User: The target is a bacterial PilT domain protein, with this sequence: MSGKYLVDTHILLWVLNADSRLSDHHRDIFLAGREVIISAVSVAEIAIKKSIGKVTLTGDVVDILRSNGIPILGINELHAARLEHLPLHHRDPFDRLLVAQAQIEGLTLVTADRQFSSYDVALV
The starting binder is a nanobody: EVQLVESGGGVVQPGGSLRLSCAASGFSISRAALYWYRQAAGIERELIASIAIANLKYYVDSVKGRFTISRDNSENTMYLQMNSLRAEDTGLYYCTATEGRRISPDGTENYTYWGQGTLVTVSS

The predicted pose of the binder on its target:
């Protein structure tokens, strides 16, 4: 898993929607042939937000990821069990699951959210 | 002033190929999400393909494997290579672009631009 990146939900949305908040550094992670991974947690978060009108996205996110060879990381019992031992810095279960996955799978979390620096996880 | 200008449409036999171009001016496509839509007579425009920042591509099922979207940032131009054309591909093809722009320190607004369309006719 060395050198693999777990991209958070907002970064993915910013890439797909051409949001100006996406930094050149984060954009270049997608471009450089780096191994980027998207969590099923982010797919669920996007699906929920689309269903309640909080995000607009053209196309289907799963189809986009699969068509571009981006693996979707499923949630397993090790990921879920890790939640019990995470510090309570966030109440957002999506964010907590992403941290747990990054820790268990040894991934570097790609995010613009500085709150993630409170966890023992590699960040860019 | 922002402009998108489509070209490359024409009349072609079933099984033939066409390459559409969408030349952009007034903004850089490198930071935009780009789309091709088509409109057949009597129906609403439908998305057929997209290319996001970092060249993440999406195709609707009806064109997968036959159409290829691409961009050339140095020419500020997007392309749609259409192969194995069918009668049902007949329609007016529009390019569109979305870019996010900051309007204040805390606010971003998305701007969407449309071309005028180029006609593709597939007939025997």
């Amino acid at each position: 898993m060395s050198g693999k990146y777990l991209v958070d939900t907002h970064i993915l949305l910013w890439v797909l929607n051409a949001d100006s908040r996406l930094s050149d550094h984060h954009r270049d992670i997608f471009l450089a042939g780096r191994e980027v991974i998207i969590s099923a947690v982010s797919v669920a978060e996007i699906a929920i937000k689309k269903s309640i009108g909080k995000v607009t996205l053209t196309g289907d996110v799963v189809d986009i990821l699969r068509s571009n060879g981006i693996p979707i990381l499923g949630i397993n019992e090790l990921h879920a069990a890790r939640l019990e031992h995470l510090p309570l810095h966030h109440r957002d279960p999506f964010d907590r699951l992403l941290v747990a996955q990054a820790q268990i799978e040894g991934l570097t979390l790609v995010t613009a959210d500085r709150q993630f620096s409170s966890y023992d996880v590699a960040l860019v | 002033e922002v402009q998108l200008v489509e070209s490359g449409g024409g009349v072609v036999q079933p099984g033939g190929s066409l390459r559409l171009s969408c030349a952009a001016s007034g903004f850089s496509i490198s930071r935009a999400a780009l789309y091709w839509y088509r409109q057949a007579a009597g129906i609403e425009r439908e998305l057929i393909a997209s290319i996001a920042i970092a060249n993440l591509k999406y195709y609707v099922d009806s064109v997968k494997g036959r159409f290829t979207i691409s961009r050339d940032n140095s020419e500020n131009t997007m392309y749609l290579q259409m192969n194995s054309l069918r009668a049902e591909d007949t329609g007016l093809y529009y390019c569109t672009a979305t870019e996010g722009r900051r309007i204040s320190p805390d606010g971003t607004e998305n701007y969407t631009y449309w071309g005028q369309g180029t006609l593709v006719t597939v007939s025997s």
Where does it sit on the target?

Expert: On a mostly helical surface that includes target V15, L16, F30 and I64, plus the loop from A18 to L22. Numbering is sequential along each chain rather than by an antibody scheme. All structures and binding effects here are computed, not measured, and reflect how a structure prediction model rates the interface.

User: What does A33E do?

Expert: Binder A33, in CDR1, only grazes target L16, N17 and A18. The mutant is a far poorer predicted binder and cannot be placed reliably. There is probably little room here for a long, charged side chain.

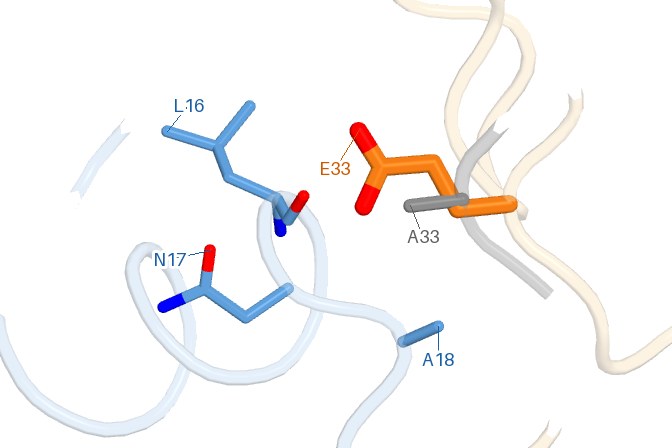
A33E beside target L16, N17 and A18, with the old side chain gray, the new one orange and target residues blue. These views use one predicted model apiece and draw its polar contacts as dashes; some don't hold up in repeat predictions, and the text doesn't count them.

User: And R102P, in CDR3?

Expert: Binder R102 makes marginal contact with target R21. Proline outperforms it in silico, and this design becomes the baseline. P102 rests against R21, the backbones of binder S104 and P105 hydrogen-bond to that arginine, and binder G100 gains a backbone bond with target S20, although binder I53 loses target V15. Proline may stiffen the loop in a useful shape while removing a positive charge near R21.

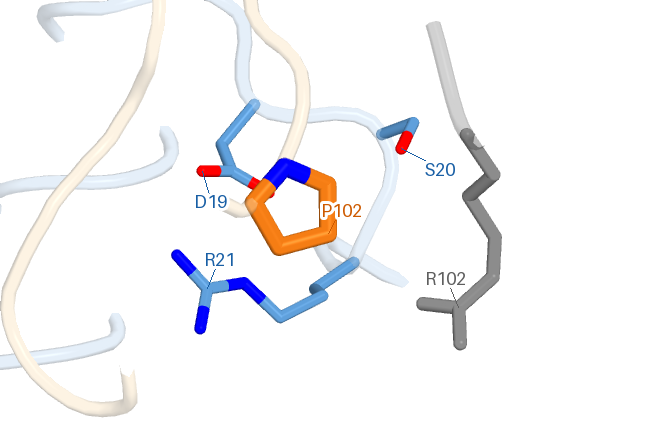
R102P with target D19, S20 and R21, the old binder laid onto the new pose.

User: What about R31G/L56A/S104T?

Expert: Binder R31, in CDR1, forms a salt bridge with target D24 and bonds to the L22 backbone, close to the like-charged R27. In CDR2, L56 lies against target V15, N68 and I70, while the S104 backbone bonds to target R21. Predicted affinity is much lower, with no dependable pose. Losing the salt bridge or leucine's bulk could be responsible, but this step cannot separate the three mutations.

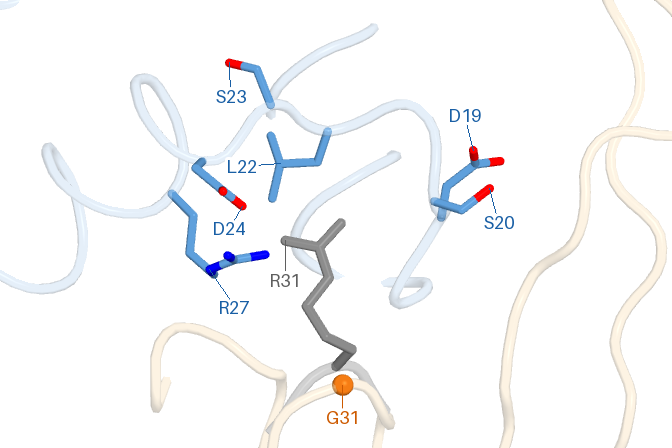
R31G near target L22, D24 and R27.

User: How does L56D/E99T fare?

Expert: This replaces the same leucine along with CDR3's E99, which skims target N17 and A18. The modelled interface deteriorates sharply, leaving the binder's placement uncertain. Putting a carboxylate against nonpolar target V15 and I70 is a plausible cost, though E99T may contribute.

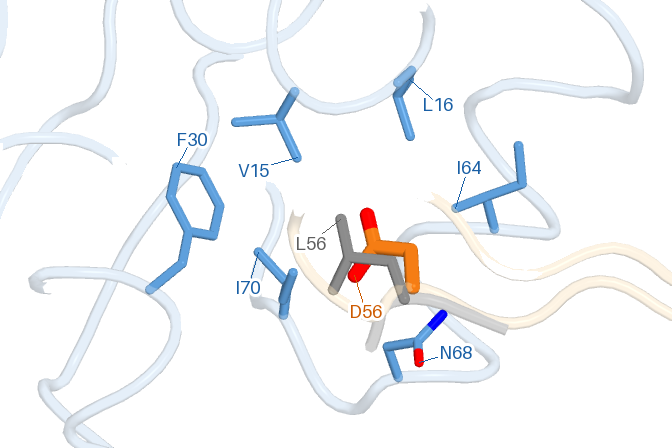
L56D laid onto the earlier pose, near target V15, F30, N68 and I70.

User: What happens with R101L?

Expert: Binder R101, in CDR3, lightly brushes target D19 and S20. The mutant underperforms the baseline in silico. Leucine finds no consistent contact, and arginine may better suit the polar surroundings of the acidic D19.

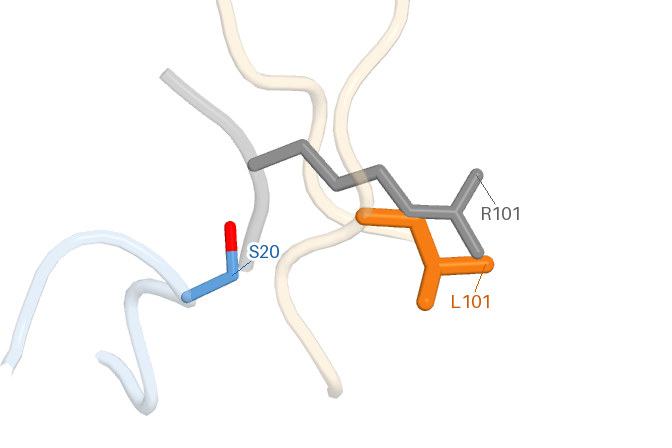
R101L beside target S20, the old binder laid onto the new pose.

User: And L56N/E99K?

Expert: Binder L56 covers target V15, N68 and I70, and E99 is on the fringe of target N17 and A18. This pair makes a much poorer predicted binder, without a trustworthy pose. Asparagine is neutral, so lost hydrophobic contact could matter at 56 even without added charge, but E99K clouds that inference.

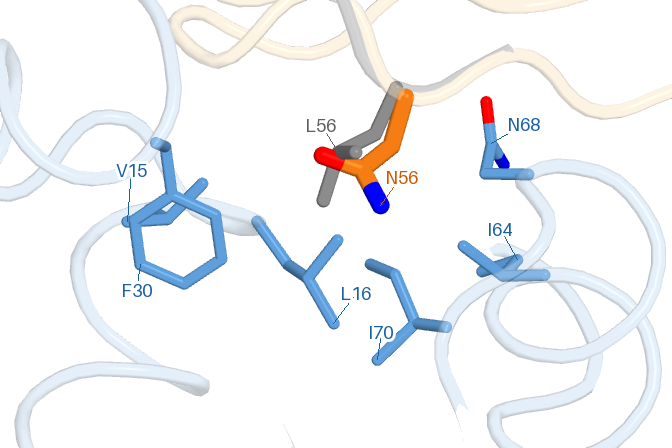
L56N laid onto the earlier pose, near target V15, F30, N68 and I70.

User: What does I53L do in CDR2?

Expert: Binder I53 sits against target A18, L22 and R27. Predicted affinity is about the same, so the baseline stays. Leucine keeps A18 and L22 and trades R27 for V15, suggesting that either isomer fills this largely nonpolar spot.

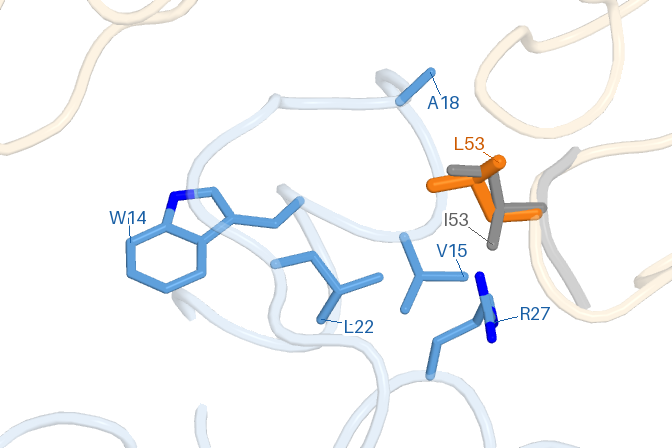
I53L among target V15, A18, L22 and R27.

User: What about K57D/D106S?

Expert: In CDR2, the K57 backbone bonds to target N68. In CDR3, D106 hydrogen-bonds to target H10 and lies against K49, forming a salt bridge. The modelled interface holds roughly level, and neither mutation is kept. The D57 backbone bonds to target S67 and N68, while S106 still meets K49 and hydrogen-bonds to it. These replacement contacts may offset the losses.

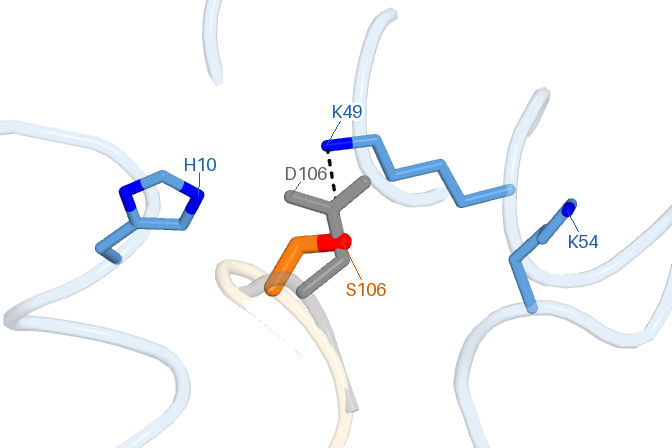
D106S with target H10, K49 and K54.

User: How about L56N/Y58W/P102Y?

Expert: Binder L56 contacts target V15, N68 and I70, its CDR2 neighbour Y58 meets target I64, and P102 leans on target R21. The variant underperforms heavily in silico and has no reliable placement. Polarity at 56, bulk at 58 or a looser CDR3 could each be to blame.

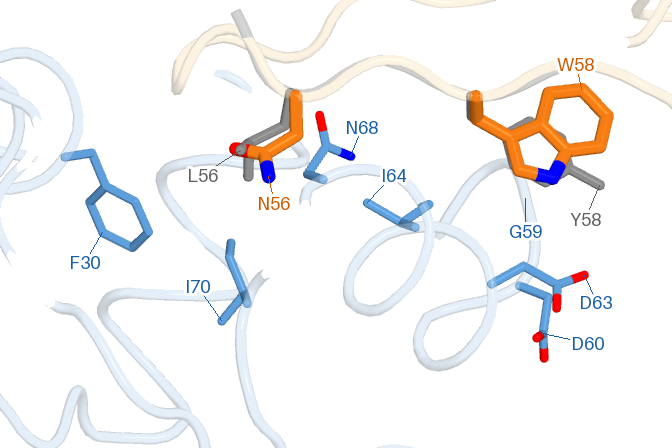
L56N/Y58W laid onto the earlier pose, near target F30, D63, I64 and N68.

User: And R31L/A32V/G100I?

Expert: Binder R31 bonds to target D24 and L22, A32 grazes target A18, and G100 pairs backbone to backbone with target A18 and S20. Predicted affinity is lower. L31 and V32 only skim A18. I100 keeps the backbone pairing and adds contact with target N17 and D19, but binder S104 and P105 lose their bonds to target R21, and binder D106 its bond to target H10. The added contact apparently fails to repay the polar bonds lost in both loops.

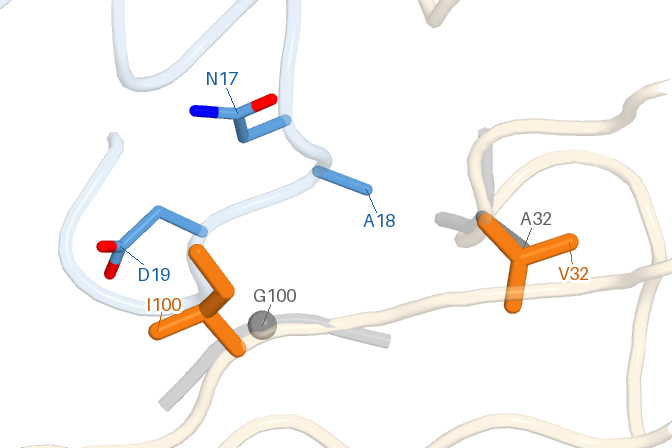
G100I/A32V beside target N17, A18 and D19.

User: What comes of A33T/A52F/I53L?

Expert: Binder A33 scarcely reaches target L16 and A18, A52 in CDR2 touches L16, and I53 meets target A18, L22 and R27. The modelled interface improves, and all three mutations enter the baseline. T33 hydrogen-bonds to the L16 backbone, F52 spans target L16 and I64, and L53 covers target V15, A18 and L22, while binder D106 no longer rests on target K49. Since I53L alone changes little, the gain probably comes from the new hydroxyl, the aromatic ring or both.

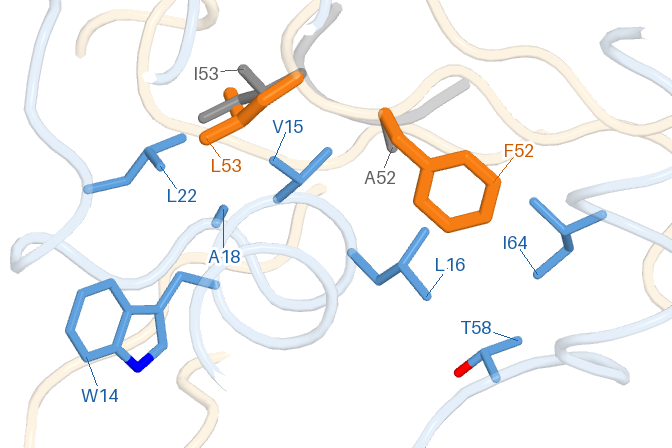
I53L/A52F among target V15, L16, A18, L22 and I64.

User: What about E99R/N110L in CDR3?

Expert: Both original residues make only glancing contact, E99 with target N17 and A18, and N110 with target N17 and T56. The result is a better predicted binder and becomes the baseline. L110 settles against N17 and T56, whereas R99 stays peripheral. Leucine's closer fit is the visible explanation, but the charge reversal could also contribute.

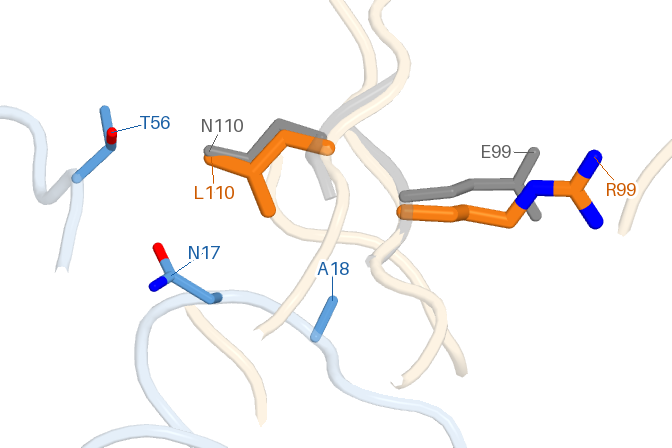
N110L/E99R with target N17, A18 and T56.

User: And L53P/L110V?

Expert: Binder L53 covers target V15, A18 and L22, and L110 covers target N17 and T56. Predicted affinity is far lower. P53 retains only A18, and V110 hardly reaches N17. Both side chains seem too short, and proline may also distort CDR2, though their shares of the loss are unknown.

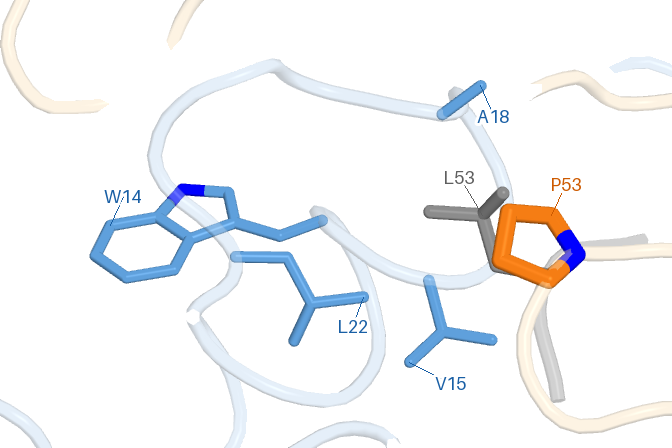
L53P near target W14, V15, A18 and L22.

User: What does D106S do alone?

Expert: In this baseline, binder D106 hydrogen-bonds to target H10. The mutant performs about equally in silico and is not carried forward. Serine touches H10 without that bond, which suggests the carboxylate is dispensable.

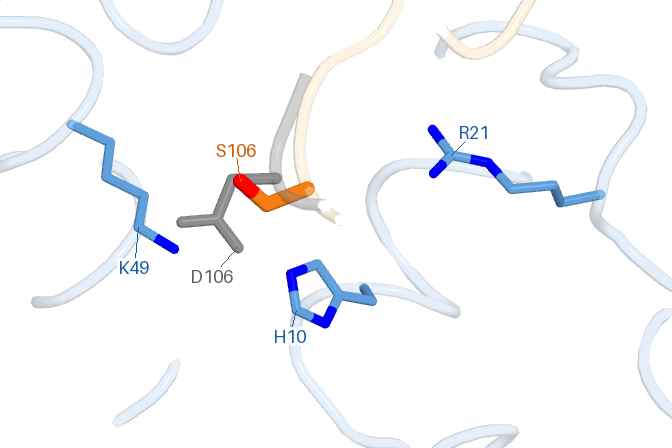
D106S with target H10, R21 and K49.

User: And T33L?

Expert: Binder T33 hydrogen-bonds to the backbone of target L16. The modelled interface deteriorates, so threonine stays. L33 presses against target L16, N17 and A18 but cannot make that bond. Binder D106 and T108 gain contact with target K49 and N17 respectively, while binder L110 loses target T56. A small hydrogen-bond donor appears to suit this position better than nonpolar bulk.

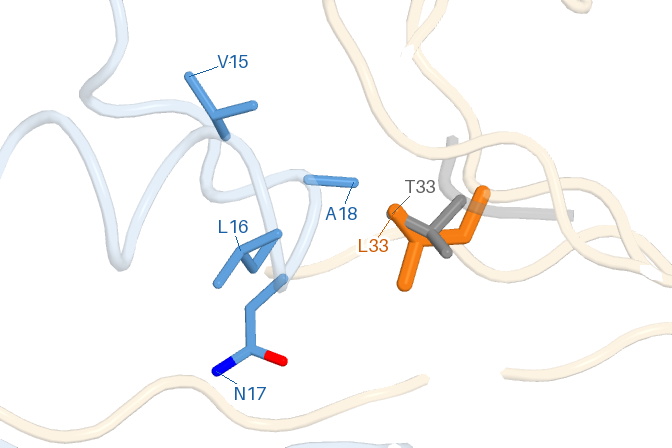
T33L beside target V15, L16, N17 and A18.

User: Which design comes out best overall?

Expert: The one carrying A33T/A52F/I53L/E99R/R102P/N110L, a far better predicted binder than the start, with a confidently modelled interface. Its sequence is: EVQLVESGGGVVQPGGSLRLSCAASGFSISRATLYWYRQAAGIERELIASIFLANLKYYVDSVKGRFTISRDNSENTMYLQMNSLRAEDTGLYYCTATRGRPISPDGTELYTYWGQGTLVTVSS

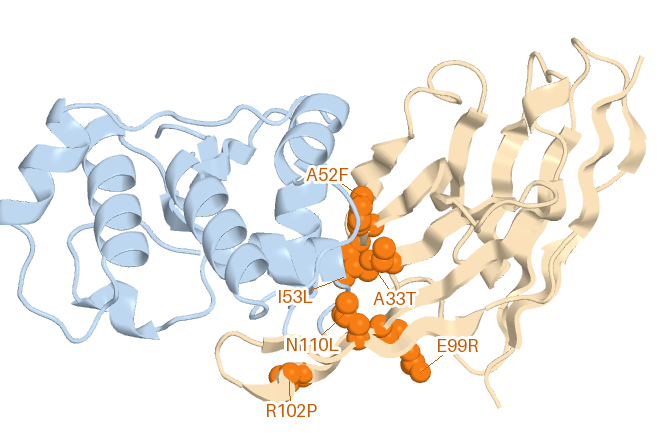
The final complex, with the target pale blue, the binder pale orange and side chains that differ from the start as orange spheres.

User: What does this target want from a binder?

Expert: The predictions favor a hydrophobic CDR2: phenylalanine at 52 over target L16 and I64, leucine or isoleucine at 53 by target A18 and L22, leucine at 56 by target F30 and I70, and tyrosine at 58 by target I64. In CDR1, they favor arginine at 31 to pair with target D24, and threonine at 33 to bond with the target L16 backbone.

In CDR3, they favor backbone hydrogen bonds to target A18, S20 and R21, with glycine at 100, arginine at 101 and proline at 102, plus leucine at 110 against target N17 and T56. Position 106 accepts aspartate or serine.

Single mutations argue against glutamate or leucine at 33 and leucine at 101. Combined mutations argue, less decisively, against small or polar residues at 56, removing R31, and shortening the side chains at 53 and 110.